# Designing a minibinder against Fructobacillus prephenate dehydratase

The target was prephenate dehydratase from Fructobacillus.

Target sequence: MPTIHTLGPVTTDSYQAAEHLQDEDPAYQGLAIETHPDFESVYQNLAAYAGDYFLVPTAYQNKDGNNWTNNHYRYLDRLQIATVFHLPTLPMLLTENKSVTNGKAILHAATKELIQQFMKVTDQDLQVDYVPSKPLAQTAFEAGDYQYAIFSKQSFVPHGDLKIIKEYHPEMVWCLYQIK

Starting binder sequence: MSNQDLAEIIMSGRSIERRLARIAALLEKLKAGTLTPKEEKVLMGNIRQVEKLAKEIEAIIKRNQ

Modelled complex:
Amino acid sequence: MPTIHTLGPVTTDSYQAAEHLQDEDPAYQGLAIETHPDFESVYQNLAAYAGDYFLVPTAYQNKDGNNWTNNHYRYLDRLQIATVFHLPTLPMLLTENKSVTNGKAILHAATKELIQQFMKVTDQDLQVDYVPSKPLAQTAFEAGDYQYAIFSKQSFVPHGDLKIIKEYHPEMVWCLYQIK
Amino acid sequence: MSNQDLAEIIMSGRSIERRLARIAALLEKLKAGTLTPKEEKVLMGNIRQVEKLAKEIEAIIKRNQ
């Protein structure tokens, strides 16, 4: 029986998108969902997963700049688009630590335009540092190293000087490949 | 237990709840004699996924003991 491969753990947008696909499309409802630590693990092992499915967001980009477009063409002979859909991602938060005034922000590079908009609206010139994942941005922010951060709402509760400034509700386009 | 571990447990539990609702609906069809062979595969797939999610919750709890 075929398996749907995607990024894990269950807290990721990718896992939630796979469950949404199964809720909406009977063709996929019986398939197992297998999670991986990164999308590269699946791309590099496509031959081993022949006959399975691979779910990946079109906004995918890793720290080296490799993205959905690069892999779409790199693996053109291995991947066939089975379906495409869109849905909201997990909410994202812009947060502030009121006890930190260092003018520094921490976030995933893919969300850079959100902090740029904030800097423009508030007339601030922040030093922006990047981390490879949204959970790492949250960790650095909660450690007290950064005045601002952007990360997923899922595990954050405002407390003390740690405040939510803004909430984002982006949509994402998901590509389900059949692996040849 | 970290906030990330707690979030993973909670979200796995939400996934199990949704799948149990789907399983219950398919079991009513089984009782009524209207479950198709395709729906039987869907039923079994959801059961297997519930088992997998429950094992993931168990693993998280064990590594925090």
């Amino acid at each position: 029986m075929p398996t749907i491969h995607t990024l894990g753990p269950v807290t990721t947008d990718s896992y939630q998108a796979a469950e949404h696909l199964q809720d909406e499309d009977p063709a996929y409802q019986g398939l197992a969902i297998e999670t991986h630590p990164d999308f590269e693990s699946v791309y590099q092992n496509l031959a081993a997963y022949a006959g399975d499915y691979f779910l990946v967001p079109t906004a995918y980009q890793n720290k080296d700049g490799n993205n959905w477009t690069n892999n779409h063409y790199r693996y053109l002979d291995r991947l066939q688009i089975a379906t495409v859909f869109h849905l909201p991602t997990l909410p994202m938060l812009l947060t502030e630590n009121k006890s930190v005034t260092n003018g520094k922000a921490i976030l995933h590079a893919a969300t850079k335009e959100l902090i740029q908009q904030f800097m423009k609206v508030t007339d601030q010139d922040l030093q922006v540092d990047y981390v490879p994942s949204k959970p790492l941005a949250q960790t650095a922010f909660e450690a007290g190293d950064y005045q601002y951060a952007i990360f997923s709402k899922q595990s954050f509760v405002p407390h003390g000087d740690l405040k939510i400034i803004k909430e984002y509700h982006p949509e994402m386009v998901w590509c389900l490949y059949q692996i040849k | 237990m970290s906030n990330q571990d707690l979030a993973e447990i909670i979200m796995s539990g939400r996934s199990i709840e949704r799948r149990l609702a789907r399983i219950a609906a398919l079991l009513e069809k089984l009782k009524a004699g209207t479950l198709t062979p395709k729906e039987e595969k869907v039923l079994m797939g959801n059961i297997r996924q519930v088992e997998k999610l429950a094992k993931e919750i168990e693993a998280i709890i064990k590594r925090n003991q």

All structures and outcomes described here were predicted by computation rather than measured.

## Design 1: p.Val42Leu + p.Gly45Tyr

Predicted binding after p.Val42Leu + p.Gly45Tyr was far weaker than for the starting binder, the initial baseline. On the binder's second helix, Val42 had rested against target Gln29, and Gly45 had grazed target Gly30. The variant could not be placed reliably on the target. Larger side chains may have crowded this loop, though neither replacement could be blamed individually.

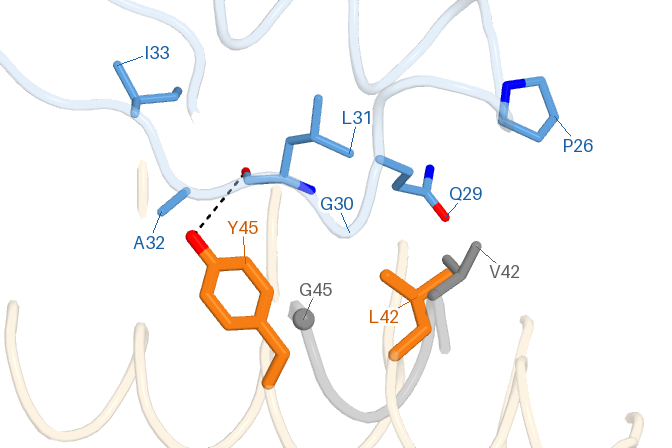
Binder p.Val42Leu + p.Gly45Tyr near target Gln29 and Gly30, with old side chains in gray, new ones in orange and target residues in blue. Each close-up shows one of several predicted models, with close polar atoms joined by dashes; some don't hold up in repeat predictions, and the text doesn't count them.

## Design 2: p.Ser12Asn + p.Arg19Asn

With p.Ser12Asn + p.Arg19Asn, the modelled grip neither tightened nor loosened appreciably. On the binder's first helix, Asn12 sat more closely against target Val10 than serine had. Asn19 lost arginine's salt bridge to target Glu19 and hydrogen bond to target Gln22. Binder Arg18 and Arg22, respectively, made new contacts with those residues, perhaps compensating. The baseline stayed.

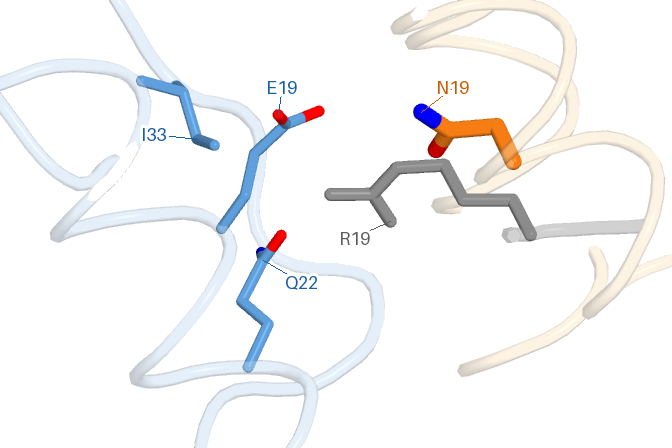
Binder p.Arg19Asn near target Glu19, Gln22 and Ile33.

## Design 3: p.Gln4Pro + p.Gly13Ala

Computationally, the binder carrying p.Gln4Pro + p.Gly13Ala bound comparably to the baseline. Near the start of the first helix, Gln4 had brushed target Thr11 and Pro135, whereas proline leaned on target Gln138. Binder position 13 had no lasting contact either way. Neither replacement was kept.

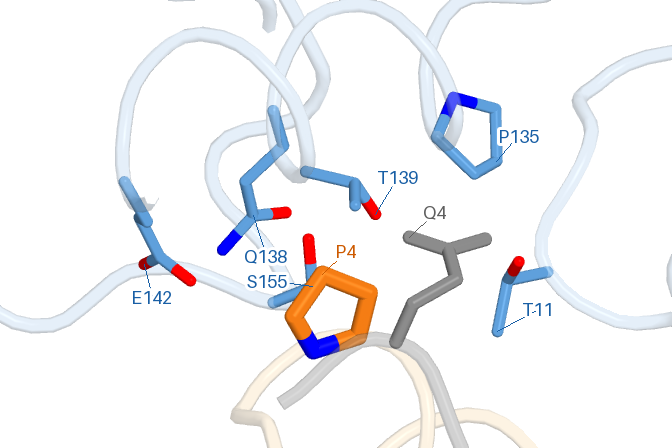
Binder p.Gln4Pro near target Thr11, Pro135 and Gln138.

## Design 4: p.Arg18Lys

Predicted binding improved after p.Arg18Lys. Lysine preserved arginine's salt bridges to Glu19 and Asp23 on a target helix, and also nestled against Asp23. Its slimmer tip may have fitted this acidic patch better while supplying the same positive charge. This design became the baseline.

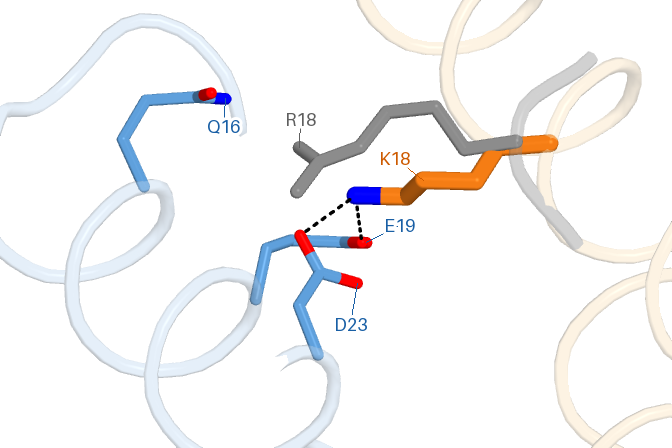
Binder p.Arg18Lys near target Gln16, Glu19 and Asp23.

## Design 5: p.Met11Gln + p.Arg14Lys

The p.Met11Gln + p.Arg14Lys variant's predicted engagement with the target remained steady. Binder Met11, on the first helix, had lain against target Thr11 and Gln154. Glutamine instead met target Val10 and Gln16 and hydrogen-bonded to Gln154, while binder Glu8 gained contact with Thr11. These changes may have balanced out. Binder position 14 formed no stable contact as either residue, and the baseline stood.

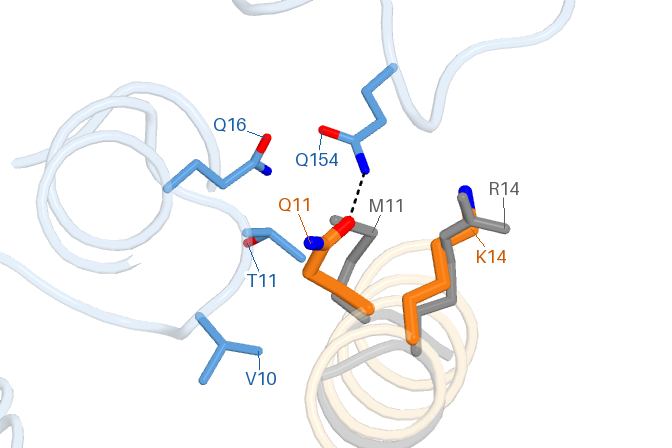
Binder p.Met11Gln + p.Arg14Lys with target Val10, Thr11, Gln16 and Gln154.

## Design 6: p.Ile61Leu

For p.Ile61Leu, the binding prediction was essentially unchanged. Neither hydrophobic side chain, near the end of the binder's second helix, made sustained contact with the target, which probably explained the indifference. The replacement was dropped.

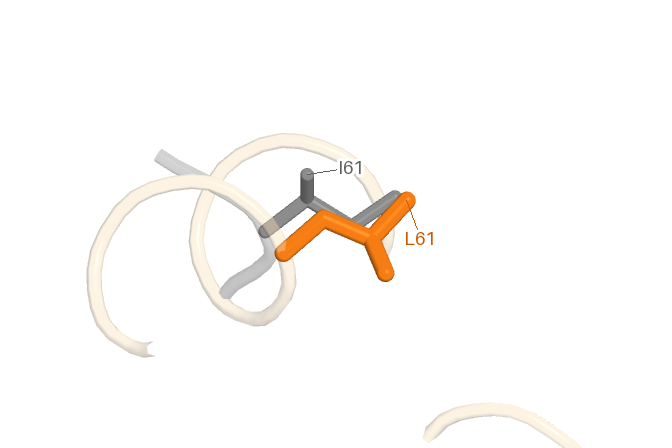
Binder p.Ile61Leu, with no target residue near enough to draw.

## Design 7: p.Met11Gln + p.Ile61Leu

The computed grip of p.Met11Gln + p.Ile61Leu was much like the baseline's. Binder Gln11 kept methionine's contact with target Thr11 but exchanged Gln154 for Val10, this time without a hydrogen bond. Binder Leu61 again stayed clear of the target. Neither replacement was carried forward.

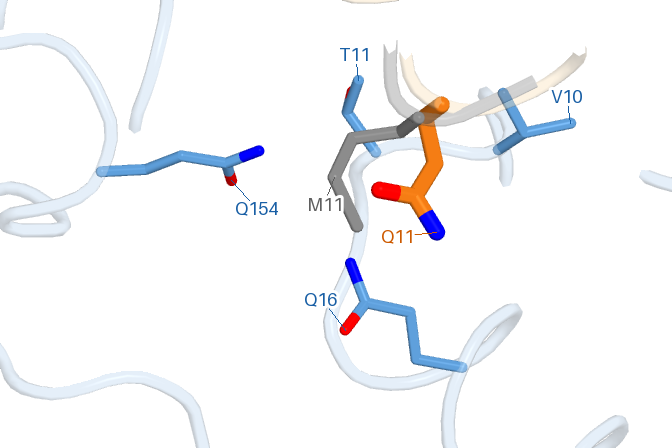
Binder p.Met11Gln near target Val10, Thr11, Gln16 and Gln154.

## Design 8: p.Lys41Ala + p.Asn46Asp

Computationally, p.Lys41Ala + p.Asn46Asp bound less favorably than the baseline. On the second helix, Lys41 had skimmed target Gly30, whereas alanine contacted target Met1. Position 46 shifted its faint contact from target Gln29 to Gly30. Elsewhere, binder Arg22 lost its salt bridge to target Asp23, and binder Gln49 its packing against target Ile33. Removing a positive charge while adding a negative one may have suited this acidic surface poorly. The pair was discarded.

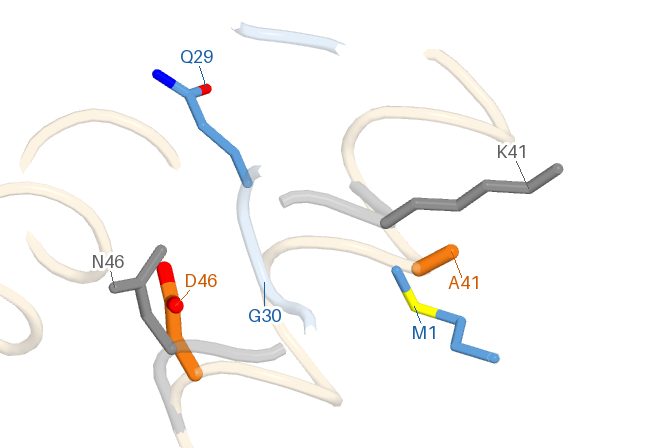
Binder p.Lys41Ala + p.Asn46Asp near target Met1, Gln29 and Gly30.

## Design 9: p.Lys18Asp + p.Arg19Ile

Predicted binding deteriorated sharply after p.Lys18Asp + p.Arg19Ile, and no trustworthy bound arrangement emerged. Binder Lys18 had paired with target Glu19 and Asp23, and binder Arg19 with target Glu19 and Gln22. Aspartate would be expected to repel the acidic residues, and isoleucine's side chain could form neither salt bridges nor hydrogen bonds. The baseline was retained.

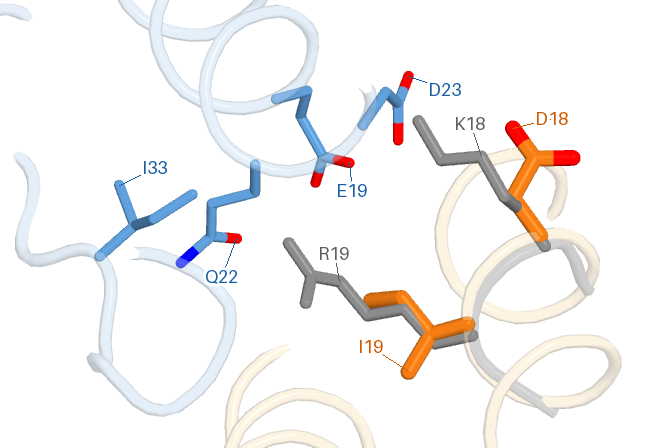
Binder p.Lys18Asp + p.Arg19Ile, overlaid on the baseline's pose, near target Glu19, Gln22 and Asp23.

## Design 10: p.Lys41Ala + p.Val42Ser

The p.Lys41Ala + p.Val42Ser variant's predicted engagement intensified. Binder Ala41 only brushed target Gln29 and Gly30. Where Val42 had simply rested against Gln29, serine's hydroxyl allowed a hydrogen bond. That polar match was a plausible source of the gain, although the replacements were not separated here. Both entered the baseline.

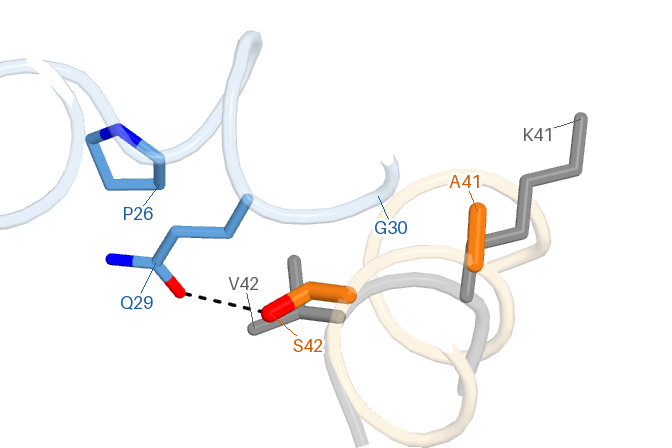
Binder p.Lys41Ala + p.Val42Ser near target Pro26, Gln29 and Gly30.

## Design 11: p.Met11Gln + p.Arg14Lys

On the updated baseline, p.Met11Gln + p.Arg14Lys left the binding prediction about the same. Binder Gln11 traded methionine's contacts with target Gln16 and Gln154 for Val10, and binder Lys14, like arginine, found no regular partner. The baseline did not change.

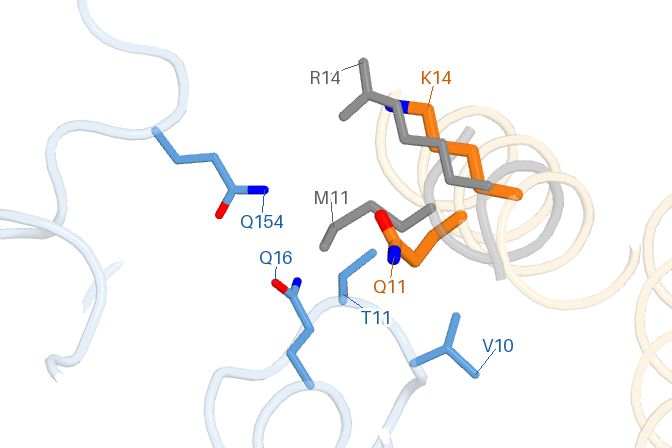
Binder p.Met11Gln + p.Arg14Lys with target Val10, Thr11, Gln16 and Gln154.

## Design 12: p.Arg19Ser + p.Arg48Gln

The modelled grip of p.Arg19Ser + p.Arg48Gln loosened greatly. Binder Ser19 lost arginine's links to target Glu19 and Gln22, and Gln48, on the second helix, lost the contact with target Met1. Binder Lys18 also gave up its salt bridge to Glu19, and binder Met11 left target Gln154. New hydrogen bonds from binder Gln4 to the target Pro135 backbone and binder Ser15 to target Tyr15 apparently could not compensate. Unlike in design 2, neighboring support at target Glu19 shrank, perhaps explaining the difference. Neither replacement was kept.

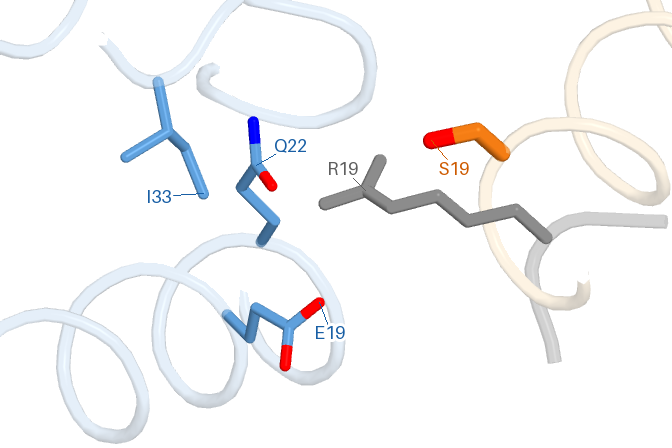
Binder p.Arg19Ser near target Glu19, Gln22 and Ile33.

## Design 13: p.Arg22Asn

Computationally, p.Arg22Asn bound unfavorably compared with the baseline. On the first helix, asparagine kept arginine's contact with target Gln29 and added a hydrogen bond there, but lost the salt bridge to target Asp23. Binder Met11 also left target Gln154, while binder Ser15 and Gln49 gained contacts with target Tyr15 and Ala32, respectively. The charge pairing seemed worth more than these gains, and Arg22 stayed.

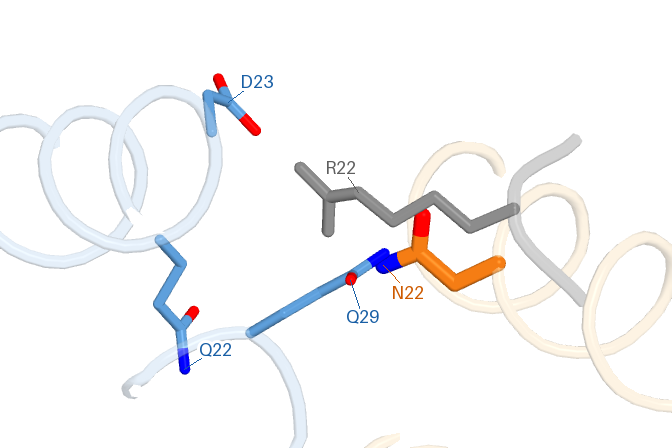
Binder p.Arg22Asn near target Gln22, Asp23 and Gln29.

## Design 14: p.Arg19Thr + p.Gln49Phe

Predicted binding fell steeply after p.Arg19Thr + p.Gln49Phe, leaving no dependable placement on the target. Besides removing the arginine that held target Glu19 and Gln22, this design removed Gln49, on the second helix, which had hydrogen-bonded to target Tyr15 and the backbone of Ile33 in a strand. Phenylalanine's bulky ring could not reproduce those bonds. Either replacement might have contributed, and both were dropped.

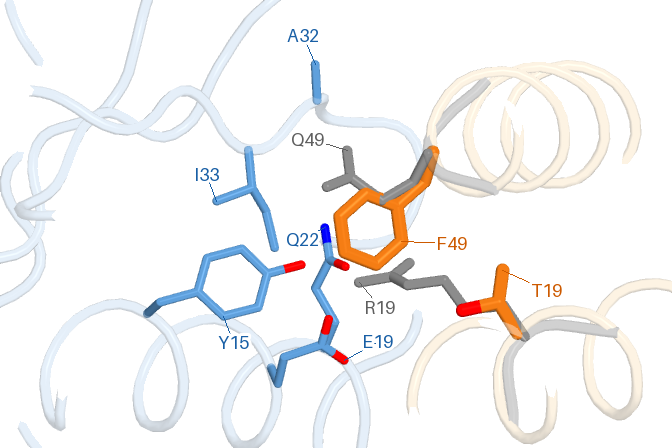
Binder p.Arg19Thr + p.Gln49Phe, overlaid on the baseline's pose, near target Tyr15, Glu19, Gln22 and Ile33.

## Design 15: p.Ala41Pro + p.Met44Tyr

The p.Ala41Pro + p.Met44Tyr variant's predicted engagement strengthened. Before and after, binder position 41 only grazed target Gln29 and Gly30, and position 44 only grazed target Met1. These contacts did not explain the gain or show which replacement produced it. Both joined the baseline.

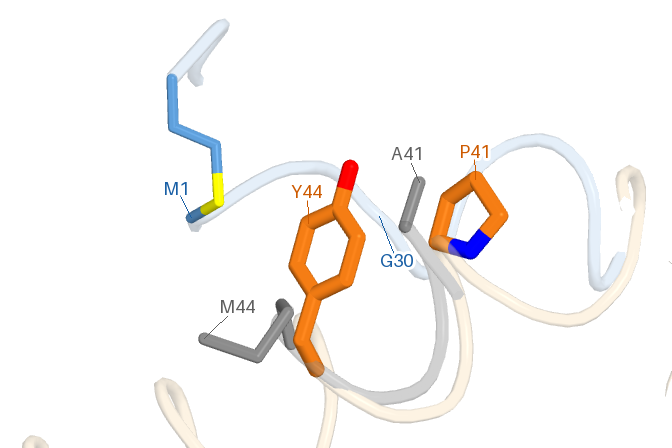
Binder p.Ala41Pro + p.Met44Tyr near target Met1 and Gly30.

## Design 16: p.Met11Gln

With p.Met11Gln alone, predicted binding weakened. Binder Met11 had spanned target Thr11, Gln16 and Gln154, whereas glutamine touched Val10 and hydrogen-bonded to Gln154. Binder Glu8 lost contact with target Val10, and binder Lys52 lost its hydrogen bond to the target Ile33 backbone, though it moved against target Glu34. Since glutamine had been tolerated earlier, methionine's advantage seemed to depend on the surrounding design. Met11 stayed.

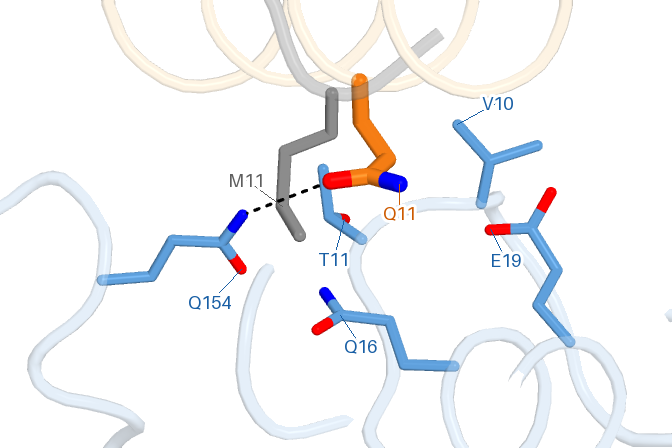
Binder p.Met11Gln near target Val10, Thr11, Gln16 and Gln154.

## Design 17: p.Met11Gln + p.Ser42Val

The computed grip of p.Met11Gln + p.Ser42Val slackened markedly. Binder Gln11 touched only target Val10, and the Glu8 and Lys52 losses recurred. Binder Val42 still lay against target Gln29 but lacked serine's hydrogen bond, and binder Asn46 lost its own bond to Gln29. The drop exceeded that for p.Met11Gln alone, supporting a real contribution from Ser42. The baseline stood.

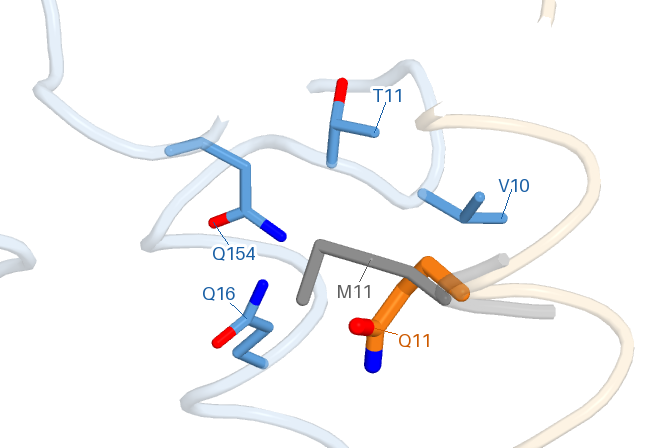
Binder p.Met11Gln with target Val10, Thr11, Gln16 and Gln154.

## Design 18: p.Arg19Glu

Computationally, p.Arg19Glu bound far less favorably than the baseline. The binder's new glutamate lost arginine's salt bridge to target Glu19 and merely brushed target Gln22, its former hydrogen-bond partner. Binder Arg22 took up bonding to Gln22, binder Lys18 lost its packing against target Asp23, and binder Ser42 shifted its hydrogen bond to the target Gln29 backbone. Repulsion from the acidic patch probably made this costlier than neutral asparagine in design 2. Arg19 stayed.

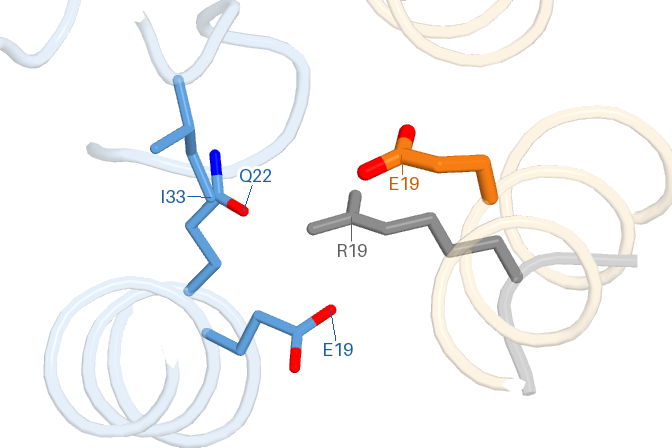
Binder p.Arg19Glu near target Glu19, Gln22 and Ile33.

## The final binder

Design 15 was the best overall. Carrying p.Arg18Lys + p.Lys41Pro + p.Val42Ser + p.Met44Tyr, it had a confidently modelled interface and was predicted to bind far better than the starting binder.

Final sequence: MSNQDLAEIIMSGRSIEKRLARIAALLEKLKAGTLTPKEEPSLYGNIRQVEKLAKEIEAIIKRNQ

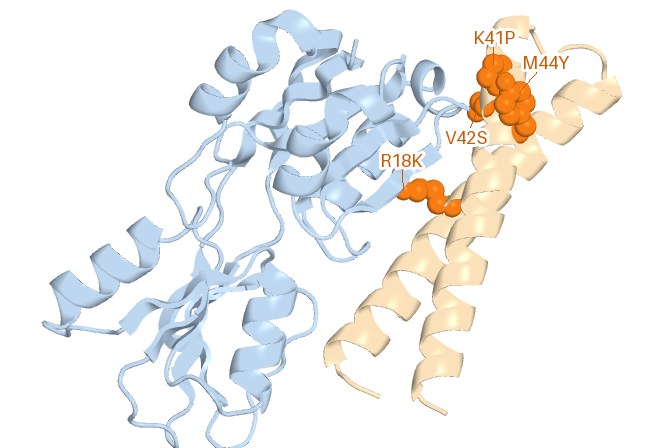
The final complex, with the target in pale blue, the binder in pale orange and side chains differing from the start as orange spheres.

## What this target wanted from a binder

The predictions favored positive charge facing target Glu19 and Asp23, supplied by binder Lys18, Arg19 and Arg22. Lysine outperformed arginine at position 18. Losing Arg19 was tolerated only when asparagine replaced it alongside p.Ser12Asn.

On the second helix, they favored small, polar Ser42, which joined Asn46 in hydrogen-bonding to target Gln29. Binder Gln49 and Lys52 held target Tyr15, Ile33 and Glu34 through polar contacts, although neither was replaced alone. Flexible, nonpolar Met11 suited the surface around target Thr11, Gln16 and Gln154 in the final design, and Pro41 with Tyr44 helped for unclear reasons.

The clearest things to avoid were negative charge at binder position 19 and losing the salt bridge from position 22. Designs with aspartate at 18 or 46, added bulk at 42 and 45, or phenylalanine at 49 also had poorer predicted binding, though only paired replacements supported those warnings.